Designing a minibinder against ClpS

A lone aspartate stands out among the tyrosines, leucines and glycines of one surface patch on ClpS, the ATP-dependent Clp protease adapter protein. That patch is the target for a 94-residue helical minibinder. None of the binders here has been made or tested, and all structures and binding effects are predictions.

Target sequence: MPVHPSSVTTLPPRAAAAAPAPTRRAAPAATPAETAEPDRPWVTIVHNDPVNLMSYVSYVFRSYFGFTEARAEQLMLDVHNKGRAVVSNGTREEMERDVQAMHGYGLWATLSQDR

Starting binder: SLKEEAKELVKEYKKLKKEAKKVLKEVVEDGDSEELLNEAKQLVDTIEEYKDAFKEYYEAGELTREDYEYYKWLLNALKNNLEFIVEEKEKAKQ

The two are predicted to dock like this:
Amino acid sequence: MPVHPSSVTTLPPRAAAAAPAPTRRAAPAATPAETAEPDRPWVTIVHNDPVNLMSYVSYVFRSYFGFTEARAEQLMLDVHNKGRAVVSNGTREEMERDVQAMHGYGLWATLSQDR
Amino acid sequence: SLKEEAKELVKEYKKLKKEAKKVLKEVVEDGDSEELLNEAKQLVDTIEEYKDAFKEYYEAGELTREDYEYYKWLLNALKNNLEFIVEEKEKAKQ
Repeated sequence: MPVHPSSVTTLPPRAAAAAPAPTRRAAPAATPAETAEPDRPWVTIVHNDPVNLMSYVSYVFRSYFGFTEARAEQLMLDVHNKGRAVVSNGTREEMERDVQAMHGYGLWATLSQDR
Repeated sequence: SLKEEAKELVKEYKKLKKEAKKVLKEVVEDGDSEELLNEAKQLVDTIEEYKDAFKEYYEAGELTREDYEYYKWLLNALKNNLEFIVEEKEKAKQ
């Protein structure tokens, strides 16, 4: 199968619909037994990276999490200046969804248990 | 071989990454020439093709899941930033 990237513009065209931009959905009820250790909540951490524009990061924080402009800017500056920011907390399942949404927007995020 | 093709894709991806970052910077600093915005839009299409190619090689076993997730993440970042800034510049022209 000839996939020849002789230049960055010569790959075969593929018809693929982009997934809709996700928005934060309502959390499901916390009923699964596997998530029944709630003494420390989970968090989603967004990390600095050399690709994303500061204005784009702020836009994602407003669009997905519904933050005010001021809060989104503060969190974006934490990412830029401190290398990371906690942007969400909740159950492990909720934070896994937020991490995947951040990756879909092109932000780098990880899951951590709150500490 | 598919293995060699995957390695070549990674080399070309690095060139694409560098070009996309350059274009992002130029759009932010120099604004909104029709030629520059069209270049950014062409890069978006190219990035989608690279996402499809990386998925193909991953499904064929030629990339680890960790590597595939990293390339997918970075390509999403480049695409979404290019789309975002193009849309902002086109709105500002109105």

The aspartate is target D49, and the binder approaches it with helix 3. Binder W73 lies against target D49, G106, L107 and W108, while binder L74, A77 and L78 gather around target V51. Farther along, binder N80 and N81 hydrogen bond to the target backbone, and F84 rests on target S55, Y56 and Y59. Binder I85 joins L24 and V28 of helix 1 around target L53. Each variant alters the running best, initially this design, and changed positions always belong to the binder.

If the binder undergoes W to Q at position 73 and L to K at position 74, its complex with ClpS is predicted to form more readily. Glutamine keeps the tryptophan's hydrogen bonds to the backbone of target G106 and L107, and touches H103 in place of D49. Position 74 trades contact with target V51 for a salt bridge to D49, and the pose shifts. The charge pairing plausibly helps, although the two effects cannot be separated. Both changes enter the running best.

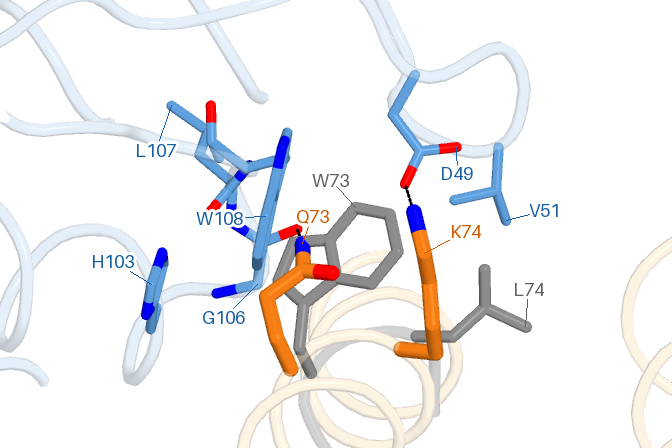
W to Q at position 73 and L to K at position 74 near target D49, V51 and L107, with old side chains gray, new ones orange and target residues blue. Dashes in these pictures mark polar contacts in a single prediction; the description keeps to bonds found in a majority of the models.

The pairing of L to R at position 9 with E to R at position 87 is worth a look, because it greatly impairs predicted binding. Binder L9 touches target P5, while E87 has no lasting partner. The variant has no reliable placement on ClpS, so its contacts are unknown. Arginine may be a poor substitute for a nonpolar residue in helix 1.

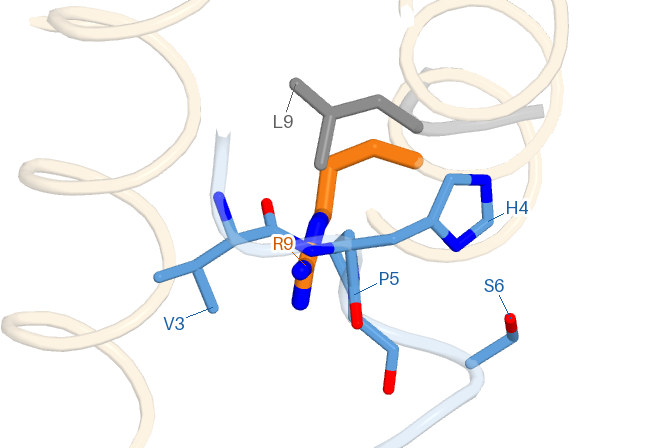
L to R at position 9, laid onto the earlier pose, near target H4 and P5.

The binder is changed by L to F at position 43 and F to R at position 84. What follows for predicted binding is severe impairment, and no dependable complex emerges. Binder L43 makes no regular target contact, but F84 covers target S55, Y56 and Y59. A flexible, charged arginine probably replaces that ring poorly.

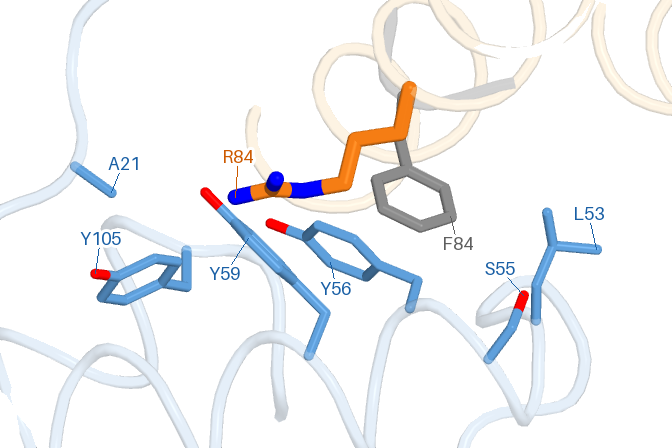
F to R at position 84, laid onto the earlier pose, near target S55, Y56 and Y59.

With N to L at position 80 and I to F at position 85, the complex is expected to form less readily. Position 80 exchanges hydrogen bonds to target Y56 and the backbone of G104 and Y105 for nonpolar contact with Y105. Binder F85 spreads beyond target L53 onto S55 and Y56, and binder F84 loses S55 as the pose shifts. Either change could be responsible.

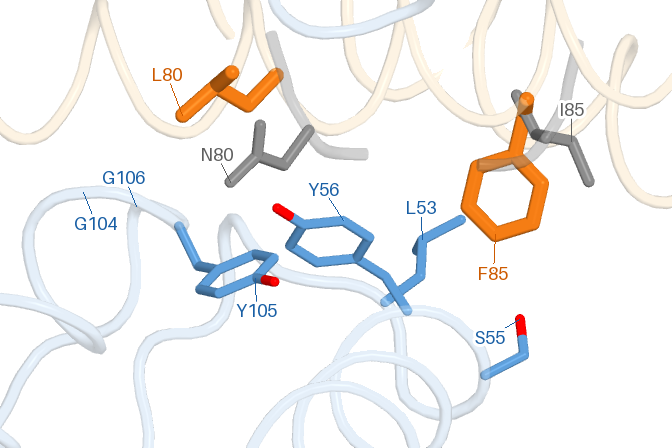
N to L at position 80 and I to F at position 85, near target L53, Y56 and Y105.

Combining F to V at position 84 with I to F at position 85 deserves attention, because it sharply weakens modelled binding. In effect the aromatic ring moves one place along the helix, and no convincing pose results. Valine is probably too short to span target Y56 and Y59, and a ring at the position facing L53 does not compensate.

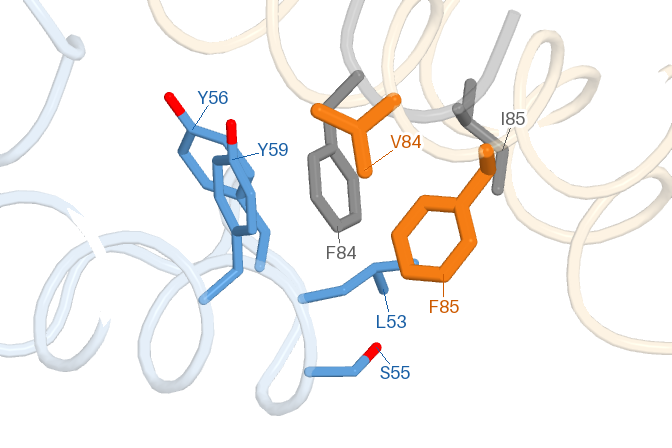
F to V at position 84 and I to F at position 85, near target L53, Y56 and Y59.

The binder receives E to I at position 56 and Q to W at position 73. The predicted consequence is weaker binding. Position 56 loses a glancing contact with target V3. The restored tryptophan bonds to the backbone of target G106 and L107 as glutamine does, but lacks the H103 contact in a shifted pose. Glutamine may suit this loop better, though position 56 clouds the comparison.

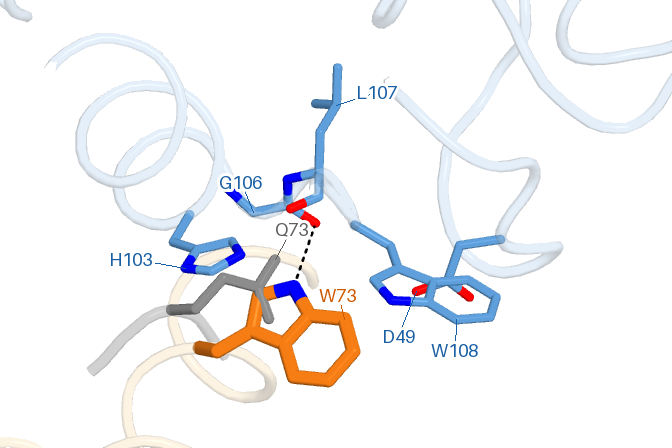
Q to W at position 73, near target H103, G106, L107 and W108.

If the binder takes D to E at position 45 and Q to K at position 73, the complex is predicted to form far less readily. Binder D45 only grazes target P12 and R14, whereas Q73 bonds to the target backbone. The new pose is uncertain, but chemistry suggests a cause: an amide both donates and accepts hydrogen bonds, while lysine's charged tip only donates.

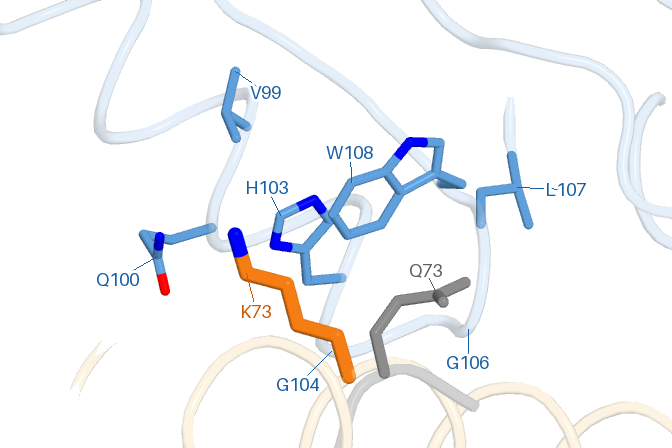
Q to K at position 73, laid onto the earlier pose, near target H103, G106 and L107.

The variant with L to W at position 43 and N to I at position 80 merits a look, because it lowers computed affinity. Isoleucine touches target Y56 and Y105 without asparagine's hydrogen bonds. The pose shifts, breaking the bonds from binder Q73 to target G106 and binder N81 to target N52. New contacts, from binder W43 to target H4 and P5 and binder D52 to target R14 and A15, apparently do not repay the losses.

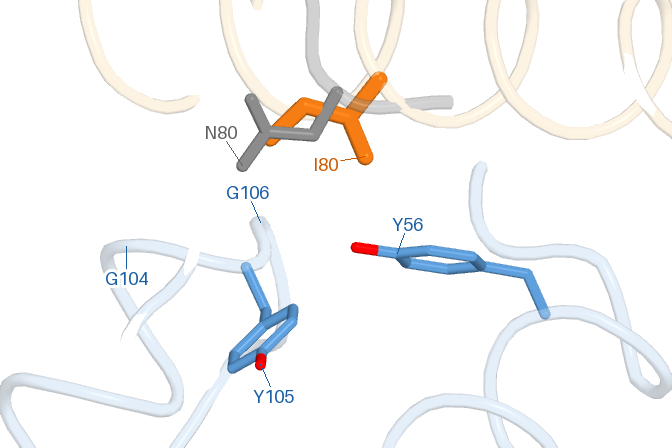
N to I at position 80, near target Y56, G104 and Y105.

The binder is changed by A to M at position 53 and N to S at position 76. What follows is a large predicted loss of binding, with no trustworthy pose. In the running best, A53 touches target V3 and N76 bonds to the backbone of target H103. Serine may fall short of that backbone, or methionine may crowd a space suited to alanine.

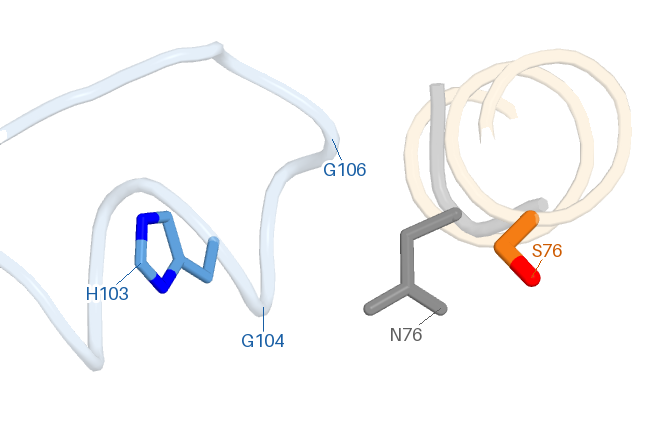
N to S at position 76, near target H103, G104 and G106.

Given E to A at position 49 and K to S at position 74, the complex is expected to form much less readily, and its geometry becomes uncertain. Binder E49 merely brushes target V8 and P12. The likelier cost is at position 74, where a short, neutral serine cannot keep the salt bridge to target D49.

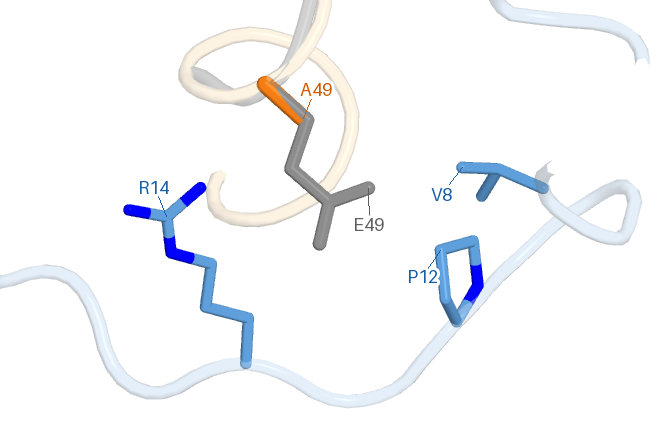
E to A at position 49, laid onto the earlier pose, near target V8, P12 and R14.

The pair L to M at position 24 and E to D at position 56 is worth examining, because it greatly reduces predicted binding. Binder L24 helps enclose target L53, while E56 scarcely reaches target V3. Flexible methionine might loosen that enclosure, but without a credible new pose the contacts do not explain so large an effect.

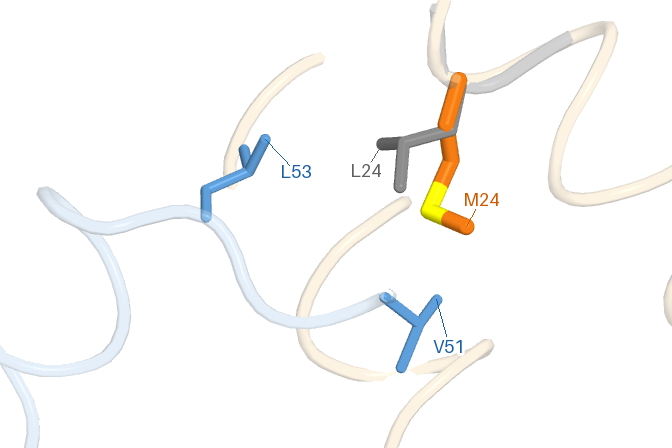
L to M at position 24, laid onto the earlier pose, near target V51 and L53.

The binder is altered by I to M at position 47 and N to L at position 80. What follows for predicted binding is enhancement. Position 47 has no stable target contact before or after. Binder L80 again gives up hydrogen bonds to lie against target Y105, and in the shifted pose binder Q73 leaves target H103 and W108 while binder N81 loses its bond to target N52.

Leucine against an aromatic ring may be a favorable exchange, and methionine may adjust the binder's own packing, but the contacts alone do not account for the gain. Both changes join the running best. The earlier setback with L80 now seems more likely due to its companion, F85.

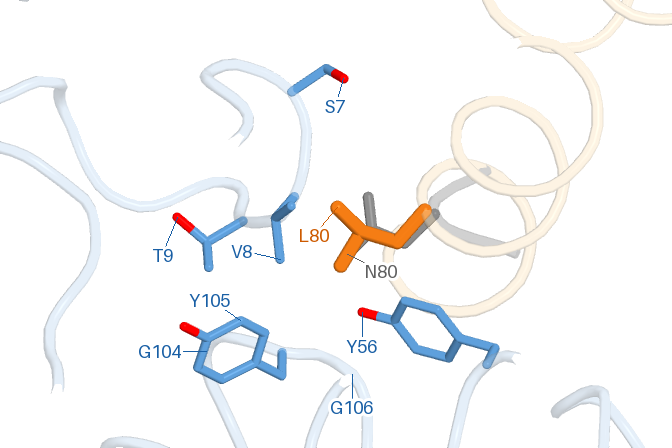
N to L at position 80, with the old binder laid onto the new pose, near target Y56 and Y105.

If the binder undergoes N to G at position 81 and F to W at position 84, the modelled complex forms far less readily and has no well-defined pose. Glycine removes a side chain that touches target N52 and Y56 and bonds to the backbone of L53, and it also tends to destabilize helices. Tryptophan may be too bulky for phenylalanine's place on the target tyrosines.

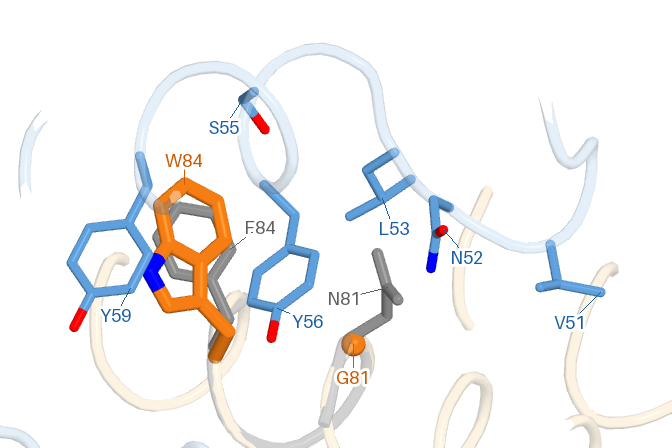
N to G at position 81 and F to W at position 84, laid onto the earlier pose, near target N52, L53, Y56 and Y59.

Making Y to L at position 58 and I to F at position 85 is instructive, because it strongly impairs predicted binding. Neither residue at position 58 holds a target contact. Binder F85 reaches past target L53 to Y56, and the pose shifts. Binder N81 regains its bond to target N52, but F84 again loses target S55, suggesting that the adjacent rings compete for room.

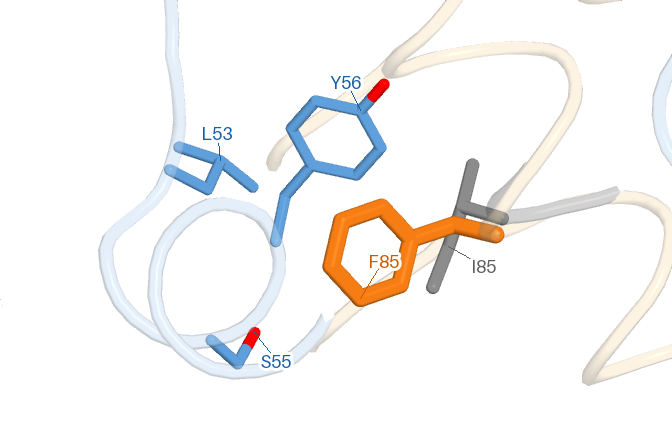
I to F at position 85, with the old binder laid onto the new pose, near target L53, S55 and Y56.

The binder takes on L to F at position 36 and E to L at position 49. The computed result is weaker binding. Neither of these helix 2 positions engages the target consistently, before or after. The pose moves, but the contacts offer no explanation.

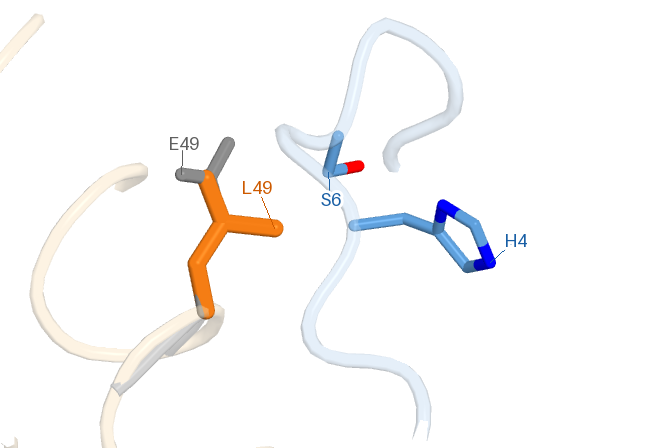
E to L at position 49, with the old binder laid onto the new pose, near target H4 and S6.

If E to L at position 49 comes with I to F at position 85, the complex is predicted to form much less readily. Binder L49 gains contact with target V8 and L11, and F85 adds target Y56 to L53. Although the bond from binder N81 to target N52 returns, binder V28 leaves target L53 and binder F84 leaves target S55. Once more the larger ring appears to displace its neighbors.

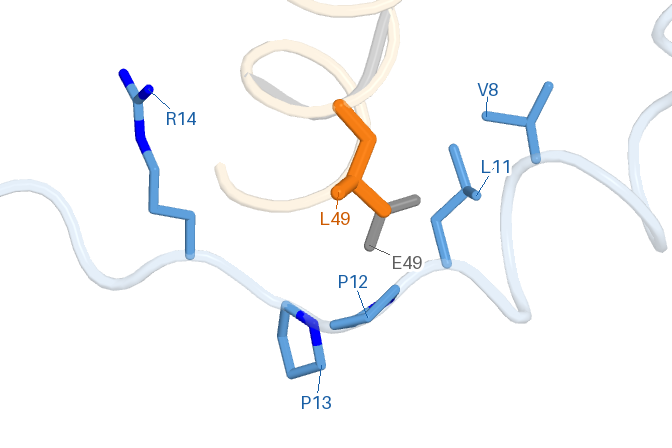
E to L at position 49, with the old binder laid onto the new pose, near target V8 and L11.

The combination of Y to L at position 58 and E to K at position 83 is worth a look, because it leaves predicted binding about the same. The pose shifts, neither position has a persistent target partner, and the running best stays as it is. Since L58 is tolerated here, F85 is the likelier cause of the loss when those two occur together.

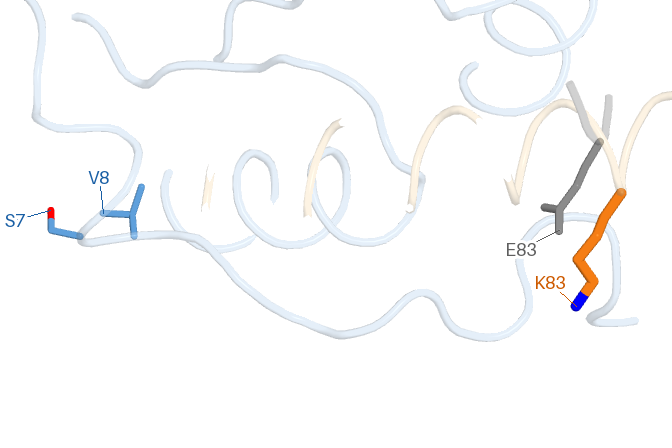
E to K at position 83, near target S7 and V8.

The binder is changed by E to T at position 83 and F to K at position 84. What follows is a steep fall in predicted binding, with no reliable placement. Binder E83 has no regular target contact to lose, so suspicion falls on replacing the ring that covers target Y56 and Y59 with a charged chain.

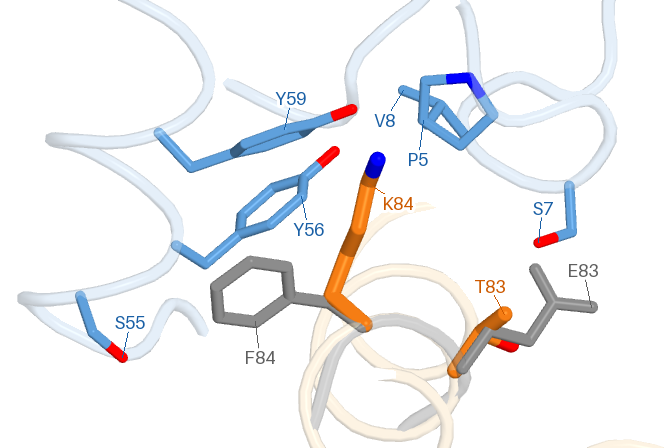
E to T at position 83 and F to K at position 84, laid onto the earlier pose, near target S55, Y56 and Y59.

The overall best design carries I to M at position 47, W to Q at position 73, L to K at position 74 and N to L at position 80. It is predicted to bind far better than the starting binder, and its interface is modelled with confidence.

Final binder: SLKEEAKELVKEYKKLKKEAKKVLKEVVEDGDSEELLNEAKQLVDTMEEYKDAFKEYYEAGELTREDYEYYKQKLNALKLNLEFIVEEKEKAKQ

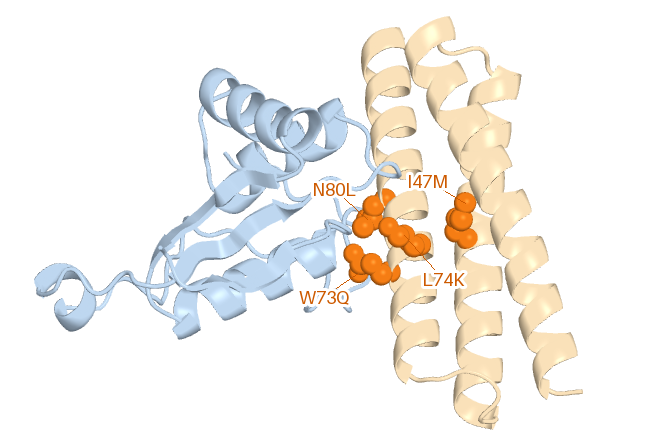
The final complex, with the target pale blue, the binder pale orange and side chains that differ from the start as orange spheres.

The predictions favor a binder whose helix 3 offers ClpS both polar and nonpolar partners. At one end, they favor glutamine at position 73 to bond with the backbone of target L107, and lysine at 74 to pair with target D49. In the middle, a small alanine at 77 meets target G106, leucine at 78 covers target V51, and asparagine at 81 bonds to the backbone of target L53. Leucine at 80 suits target Y105, at least alongside methionine at 47. At the other end, phenylalanine at 84 lies on target S55, Y56 and Y59, while the binder's aliphatic L24, V28 and I85 surround target L53.

Because the changes come in pairs, lessons about single positions remain inferences. The most consistent are to keep binder F84 and to avoid phenylalanine at 85, since every variant that does otherwise is predicted to bind worse. The predictions also caution against shortening the polar side chains at 74, 76 and 81, or placing lysine at 73. Extra contacts with the target's N-terminal stretch bring no predicted gain in the variants that make them.